Side-chain replacements in an antibody Fv directed at an SMI1/KNR4 family protein

The target is an SMI1/KNR4 family protein from Comamonadaceae, possibly a single domain of it. Its site consists mostly of loops, with a few strand and helix residues, and mixes hydrophobic side chains with acidic ones and accessible backbone groups.

Target sequence: MEQPSSSPTVRLDEAALRAIASAYPGLAADYLAYLRDTGWGESASGCMIYSAPVPAHEIYGPDAALGGKLLLGDDFQGHCLGYDLQARCYGEVSPEGLWQPWPADQGLASYVA

Starting Fv: VH: QVQLQESGPGLVKPSETLSLTCTVSGFSITSNPLHWVRQAPGKGLEWLGVILMGELTYYNTPFTSRLTISVDTSKNQFSLKLSSVTAADTAVYYCAREVIRYFDHWGQGTLVTVSS VL: EIVLTQSPDFQSVTPKEKVTITCRASQSIGSNLHWYQQKPDQSPKLLIKHVSYLQSGIPSRFSGSGSGTDFTLTINSLEAEDAATYYCQQEMGFYATFGQGTKLEIK

Modelled complex:
Amino acid sequence: MEQPSSSPTVRLDEAALRAIASAYPGLAADYLAYLRDTGWGESASGCMIYSAPVPAHEIYGPDAALGGKLLLGDDFQGHCLGYDLQARCYGEVSPEGLWQPWPADQGLASYVA
Amino acid sequence: QVQLQESGPGLVKPSETLSLTCTVSGFSITSNPLHWVRQAPGKGLEWLGVILMGELTYYNTPFTSRLTISVDTSKNQFSLKLSSVTAADTAVYYCAREVIRYFDHWGQGTLVTVSS
Amino acid sequence: EIVLTQSPDFQSVTPKEKVTITCRASQSIGSNLHWYQQKPDQSPKLLIKHVSYLQSGIPSRFSGSGSGTDFTLTINSLEAEDAATYYCQQEMGFYATFGQGTKLEIK
């Protein structure tokens, strides 16, 4: 039985990656690459990266202004990393459900490294 | 639709191993963390442990020497084994699915009694 | 280990009244606090996730608030069907804990 590492991550296989890409056309390539090359779980930065995106409405409800946004991880304190499929950018969702986009050229590395 | 169901013997003798299986449907067993939680009669909920991605396990500290959680992806099942049981292990055992730190679906629970 | 302490352990309540249940964490858990309802002989049922977000199908008379170490579950205008035991829960890292529970009974 494998023991958890100090950065307990598990890489996704190609079938799982294809399923995610099919479910969310336009999802960031560096997120998919991270799941393949490093894996889901606790990142080097101490944040959680999920094994698949979670539509933001599943957490914050249908009345939140989070249409088209996916949750990709969190900081264990209630602040979520997200991705806006329409704007094609990362961002954060506050515990109050407020979206804060990142600059369009800011990628996943700034969150996980 | 997401469902979880516990199964296993309702009676276990002291010093033996308690063994339960949770059968899940409506999602891939490797896509969510999966937990075991128990509740002794008249008591509160006690978290036992989790398996992530079918591989990584984390156990509540009092149980680290006795508890094993494992998965059988071909049967869409995950299992709990608790060795060297005593009457203190009498409880209703639940399996549960985690989404983001919370448990959105629970099994119906199964009572396991530890008695001679 | 993060300990969650609920208050009160038990409360006898009257329909239509406002009920407040608290949960205190032994260290900061940010907004990573969730609430469950459990009726006799039933599985726990998720009510509120991440402090204040109602699970689908949960009546709006339930609400939650708090952050850090102090959290509150509120039932505005209690109904008879709300007689149950309520639990708070957190997960930090991969380790979860539950509060000891708060039992509400109808007078």
């Amino acid at each position: 039985m494998e023991q958890p590492s100090s950065s307990p991550t598990v890489r996704l296989d190609e079938a799982a990656l294809r399923a995610i890409a099919s479910a969310y056309p336009g999802l960031a390539a560096d997120y998919l690459a991270y799941l393949r090359d490093t894996g889901w779980g606790e990142s080097a930065s101490g944040c959680m990266i999920y094994s698949a995106p979670v539509p933001a409405h599943e957490i914050y409800g249908p009345d939140a202004a989070l249409g088209g946004k996916l949750l990709l991880g969190d900081d264990f304190q209630g602040h979520c990393l997200g991705y806006d499929l329409q704007a094609r950018c990362y961002g954060e969702v506050s515990p109050e459900g407020l979206w804060q986009p990142w600059p369009a050229d800011q990628g996943l590395a700034s969150y996980v490294a | 639709q997401v469902q979880l169901q516990e199964s296993g013997p309702g009676l276990v003798k002291p010093s033996e191993t308690l063994s339960l299986t949770c059968t899940v449907s409506g999602f891939s067993i490797t896509s969510n963390p999966l937990h075991w939680v128990r509740q002794a009669p008249g008591k509160g909920l006690e978290w036992l442990g989790v398996i992530l991605m079918g591989e990584l396990t984390y156990y509540n500290t009092p149980f680290t020497s006795r508890l094993t959680i494992s998965v059988d992806t071909s049967k869409n099942q995950f299992s709990l084994k608790l060795s060297s049981v005593t009457a203190a292990d009498t409880a209703v055992y639940y399996c549960a699915r985690e989404v983001i730190r919370y448990f959105d679906h629970w099994g119906q629970g199964t009572l396991v009694t530890v008695s001679s | 280990e993060i300990v969650l302490t609920q208050s009160p352990d038990f409360q006898s309540v009257t329909p239509k009244e406002k009920v407040t249940i608290t949960c205190r964490a032994s260290q900061s858990i940010g907004s990573n606090l969730h609430w469950y309802q459990q009726k006799p002989d039933q599985s726990p049922k998720l009510l509120i996730k991440h402090v204040s977000y109602l699970q689908s199908g949960i009546p709006s008379r339930f609400s939650g608030s708090g952050s850090g170490t102090d959290f509150t579950l509120t039932i505005n205008s209690l109904e008879a069907e709300d007689a149950a035991t309520y639990y708070c829960q957190q997960e930090m890292g991969f380790y979860a804990t539950f509060g000891q529970g708060t039992k509400l009974e109808i007078k």

Numbering runs sequentially along each chain rather than by an antibody scheme. All structures and outcomes here are computed, not measured, so real binding may differ.

At the start, heavy-chain CDR2 lies against target Pro8, Val10 and Trp40, while heavy-chain CDR3 reaches target Ile59, Asp74 and their neighbours. The light chain meets the target loops bearing Phe76, Gln77, Pro95 and Glu96. Each mutant is made from, and compared with, the best design so far, called the parent.

Mutant 1. Heavy-chain Arg101Ser makes predicted affinity fall sharply. The arginine forms a salt bridge with target Asp74 and rests against target Met48 and Phe76. Serine has neither the charge nor the reach, which may be why this mutant cannot be placed reliably on the target.

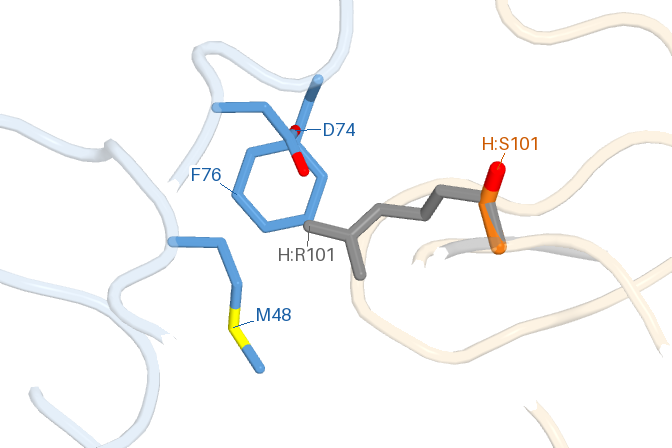
Heavy-chain Arg101Ser is overlaid on the parent's pose near target Met48, Asp74 and Phe76, with the old side chain gray, the new one orange and target residues blue. These views use one predicted model apiece and draw its polar contacts as dashes; the description keeps to bonds found in a majority of the models.

Mutant 2. Heavy-chain Arg101Ile is far inferior by the score, and its binding mode is also uncertain. Isoleucine could offer hydrophobic surface to target Met48 and Phe76, but cannot pair with Asp74. In this parent, a greasy side chain alone seems a poor substitute for arginine.

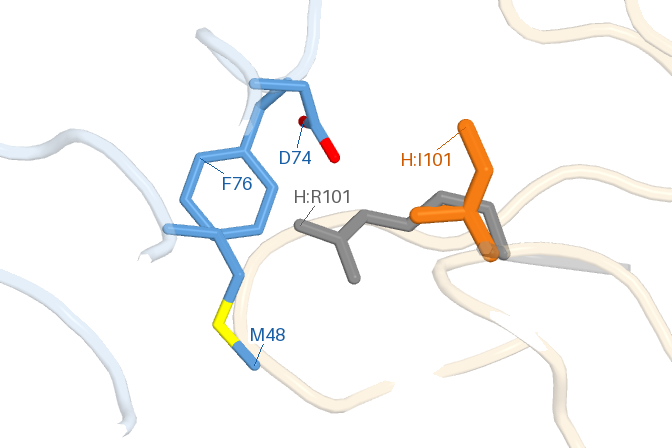
Heavy-chain Arg101Ile is overlaid on the parent's pose beside target Met48, Asp74 and Phe76.

Mutant 3. With light-chain Tyr53Trp, predicted affinity falls steeply. This CDR2 tyrosine lies against target Tyr60, Pro95 and Glu96 and hydrogen-bonds to the backbone from Pro95 to Gly97. Tryptophan is bulkier and lacks the hydroxyl, so it may fit that loop poorly, although no dependable pose is available to show this.

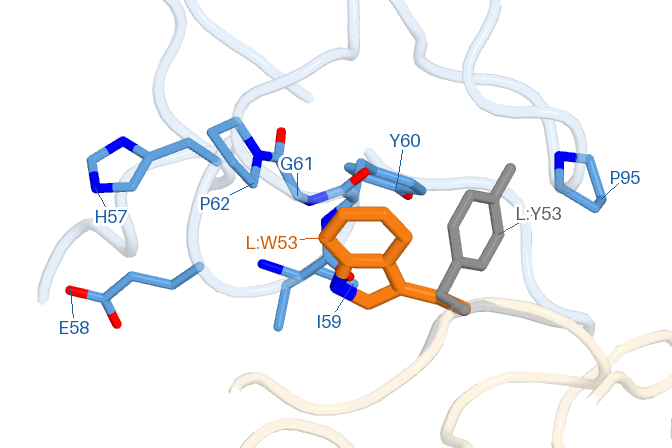
Light-chain Tyr53Trp is superimposed on the parent's pose, with target His57 through Pro62 and Pro95.

Mutant 4. Heavy-chain Tyr102Trp is inferior to the parent by the score. The CDR3 tyrosine leans on Ile59 in a target helix, whereas the mutant's placement is unresolved. The larger ring system may be hard to accommodate here.

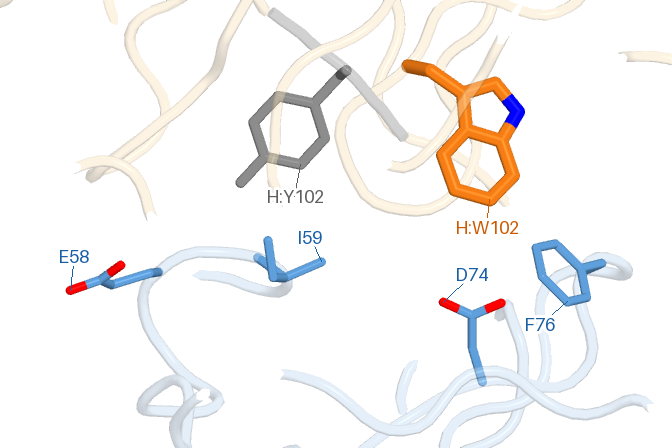
Heavy-chain Tyr102Trp is shown with target Glu58, Ile59, Asp74 and Phe76.

Mutant 5. Light-chain Tyr53Pro lowers predicted affinity, and no clear pose emerges. Proline has neither tyrosine's aromatic face nor a hydrogen-bond donor for the target loop around Pro95. It also constrains the backbone, and any of these differences could contribute.

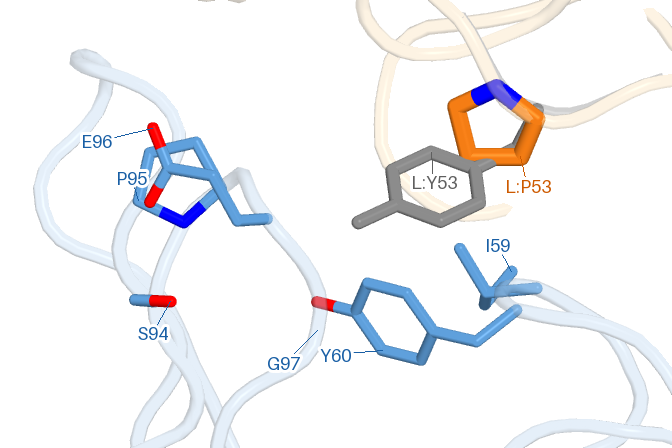
Light-chain Tyr53Pro is laid onto the parent's pose near target Ile59, Tyr60 and Ser94 through Gly97.

Mutant 6. Heavy-chain Asn32Phe makes predicted affinity rise sharply. The CDR1 asparagine has no consistent target partner, but phenylalanine settles against target Ile59, and the pose shifts. Heavy-chain Leu56 gains contact with target Trp40, and heavy-chain Val99 with target Ile59. Heavy-chain Ile100 leaves target Tyr50 and Ile59 and meets Asp74, while heavy-chain Met53 loses target Val10. Covering the hydrophobic Ile59 with a ring plausibly drives the gain, though the rearrangement may contribute. This mutant becomes the parent.

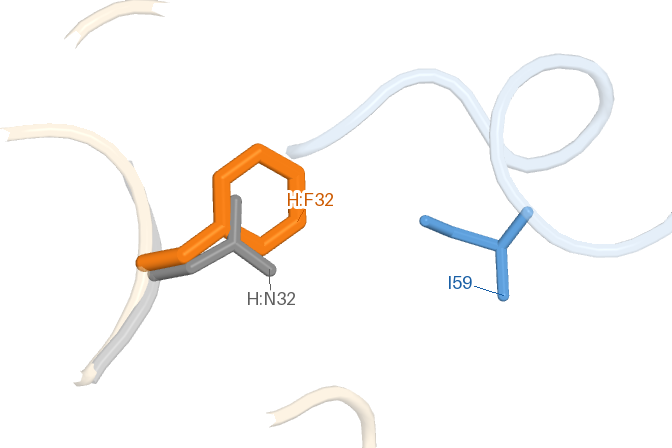
Heavy-chain Asn32Phe appears beside target Ile59, with the old binder laid onto the new pose.

Mutant 7. Heavy-chain Ile100Tyr proves far inferior by the score. Isoleucine now nestles against target Asp74, Gly78 and Cys80, a spot that may be too tight for a long, rigid ring. That explanation is tentative, because the mutant has no trustworthy pose.

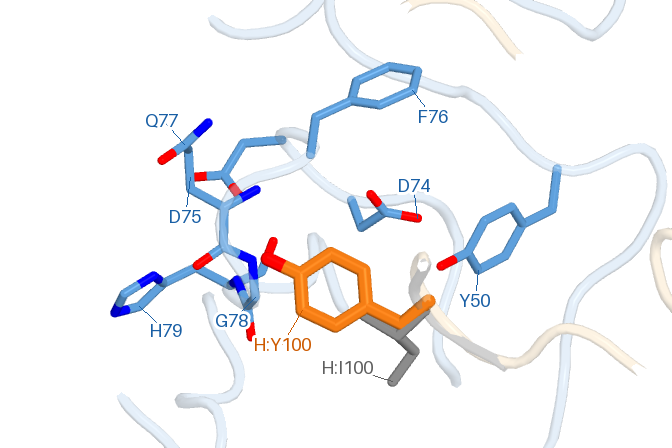
Heavy-chain Ile100Tyr is overlaid on the parent's pose among target Tyr50 and Asp74 through His79.

Mutant 8. Heavy-chain Arg101Ser, now made alongside heavy-chain Phe32, raises predicted affinity. The parent's arginine still pairs with target Asp74 and touches Phe76, while serine only grazes Phe76, so the contacts do not explain the gain. Perhaps, in the shifted pose, the salt bridge no longer repays the cost of confining a long, charged side chain. The contrast with mutant 1 shows that the same replacement can have opposite effects in different parents. Serine is carried forward.

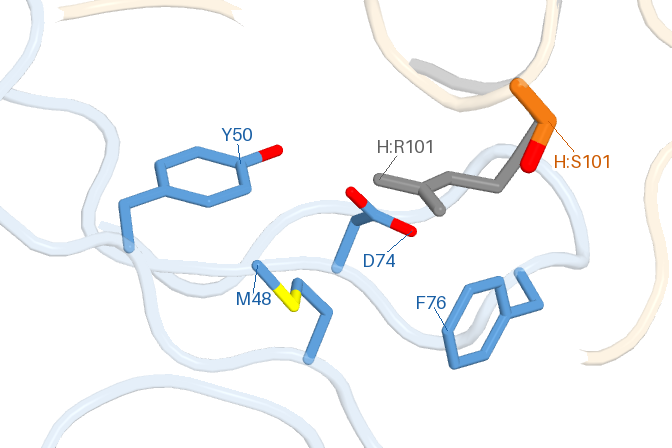
Heavy-chain Arg101Ser is shown with target Met48, Tyr50, Asp74 and Phe76.

Mutant 9. Light-chain Tyr53Asp brings a large fall in predicted affinity. In this parent the tyrosine rests on target Pro95 and Glu96; with aspartate, the Fv's position becomes uncertain. Losing the ring probably costs packing, and the new negative charge may repel target Glu96.

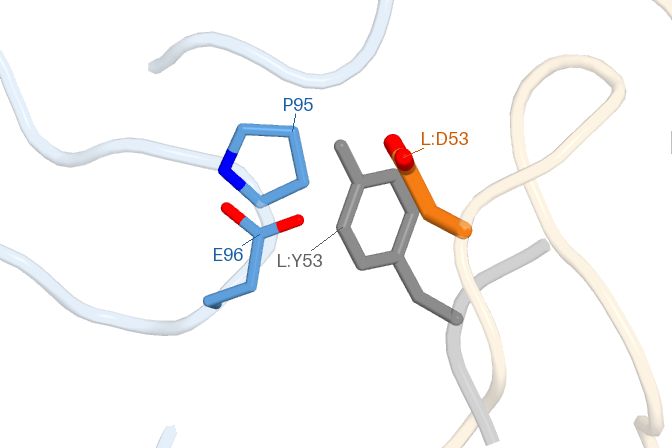
Light-chain Tyr53Asp is drawn with target Pro95 and Glu96.

Mutant 10. Heavy-chain Met53Phe is superior by the score. Methionine touches target Trp40 and Ser51, and phenylalanine keeps both while adding Met48 and Tyr50. A flat, rigid ring probably fills this largely hydrophobic, aromatic patch better than a flexible chain does. Although light-chain Tyr95 loses its contact with target Gln3, the mutant becomes the parent.

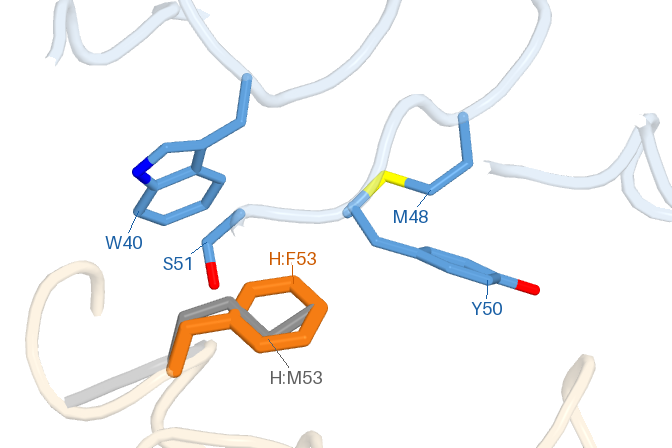
Heavy-chain Met53Phe is shown among target Trp40, Met48, Tyr50 and Ser51.

Mutant 11. After heavy-chain Arg97Gln, predicted affinity falls a long way. Arginine only brushes target Ile59, and glutamine makes no lasting target contact, a small difference for so large an effect. However, heavy-chain Phe32 also loses contact with target Val54. This suggests that the arginine, at the base of CDR3, helps position the neighbouring binding loops.

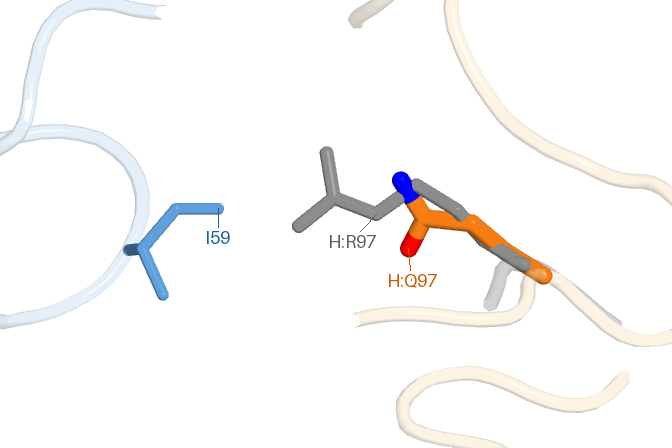
Heavy-chain Arg97Gln is drawn with target Ile59.

Mutant 12. Heavy-chain Glu55Val leaves predicted affinity essentially unchanged. Glutamate lies against target Trp40, and valine touches both Trp40 and Val10. The added hydrophobic contact brings no evident benefit, so the parent keeps its glutamate.

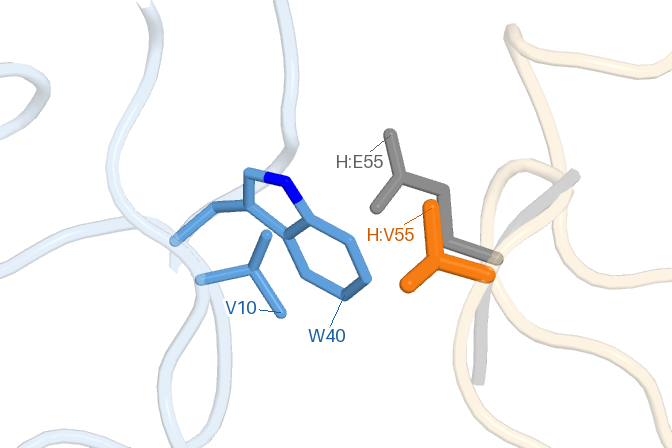
Heavy-chain Glu55Val appears beside target Val10 and Trp40.

Mutant 13. Light-chain Phe94Gly is about level with the parent by the score. The CDR3 ring contacts target Glu42, Met48 and Phe76, whereas glycine has no steady partner, and heavy-chain Phe53 loses target Met48 as well. Light-chain Met92 gains contact with target Phe76, which may partly compensate. The replacement is not retained.

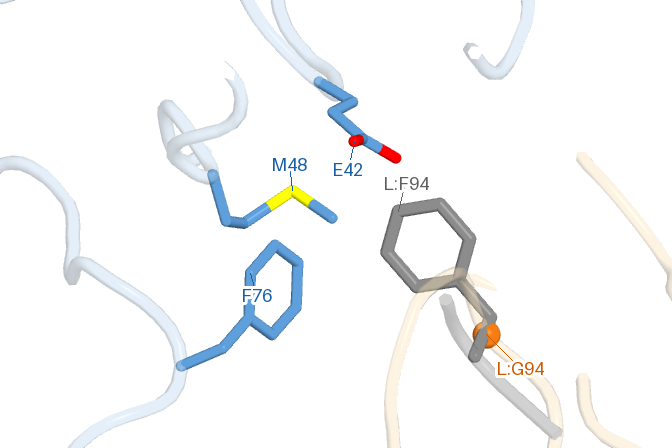
Light-chain Phe94Gly is shown with target Glu42, Met48 and Phe76.

Mutant 14. With heavy-chain Tyr102Val, predicted affinity falls. Tyrosine by now only skims target Ile59, and valine makes no consistent target contact. So faint a contact hardly explains the loss, and the ring may instead support the shape of CDR3.

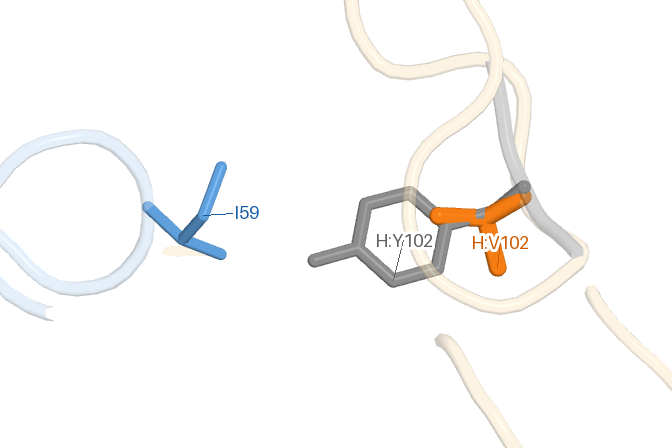
Heavy-chain Tyr102Val is drawn with target Ile59.

Mutant 15. Heavy-chain Tyr102Lys is far inferior by the score. Lysine gives up the slight contact with target Ile59 and finds no stable alternative. A backbone hydrogen bond to target Gln77 is lost at light-chain Ile29 and gained at light-chain Asn32, and light-chain Tyr95 regains target Gln3. These exchanges do not readily account for the drop. Since tryptophan and valine also fare worse, the position may depend on tyrosine's particular size and shape.

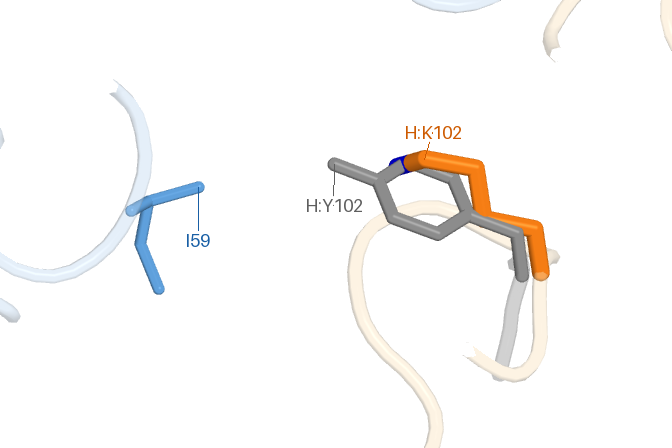
Heavy-chain Tyr102Lys is shown with target Ile59.

The best design overall is mutant 10, which carries heavy-chain Asn32Phe + Met53Phe + Arg101Ser and an unchanged light chain. It is far superior to the start by the score, and its interface is predicted with confidence.

Final Fv: VH: QVQLQESGPGLVKPSETLSLTCTVSGFSITSFPLHWVRQAPGKGLEWLGVILFGELTYYNTPFTSRLTISVDTSKNQFSLKLSSVTAADTAVYYCAREVISYFDHWGQGTLVTVSS VL: EIVLTQSPDFQSVTPKEKVTITCRASQSIGSNLHWYQQKPDQSPKLLIKHVSYLQSGIPSRFSGSGSGTDFTLTINSLEAEDAATYYCQQEMGFYATFGQGTKLEIK

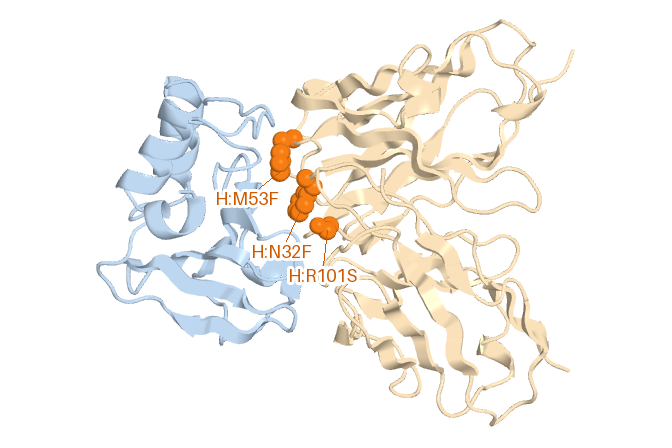
The whole final complex is shown with the target pale blue, the binder pale orange and the side chains that differ from the start as orange spheres.

The predictions favor a binder whose heavy chain covers two hydrophobic patches with aromatic rings. Heavy-chain Phe32 lies on target Val54 and Ile59, with heavy-chain Val99 alongside. Heavy-chain Phe53 spans target Trp40, Met48, Tyr50 and Ser51, while heavy-chain Leu52 and Leu56 add cover around Trp40. Between the heavy chain's position 100 and target Asp74, Gly78 and Cys80, compact isoleucine is preferred to tyrosine. At heavy-chain 101, small serine is favored over arginine, but only with Phe32 in place.

On the light chain, the favored design keeps Tyr53 against target Pro95 and Glu96. Light-chain Ile29, Ser31, Asn32 and His50 hydrogen-bond to the target loop from Phe76 to Gly78, though no mutant tests them. Heavy-chain 55 tolerates valine and light-chain 94 tolerates glycine, even though both positions touch the target. The predictions argue against tryptophan, proline or aspartate at light-chain 53, and against treating heavy-chain Arg97 and Tyr102 as expendable merely because they make so little contact.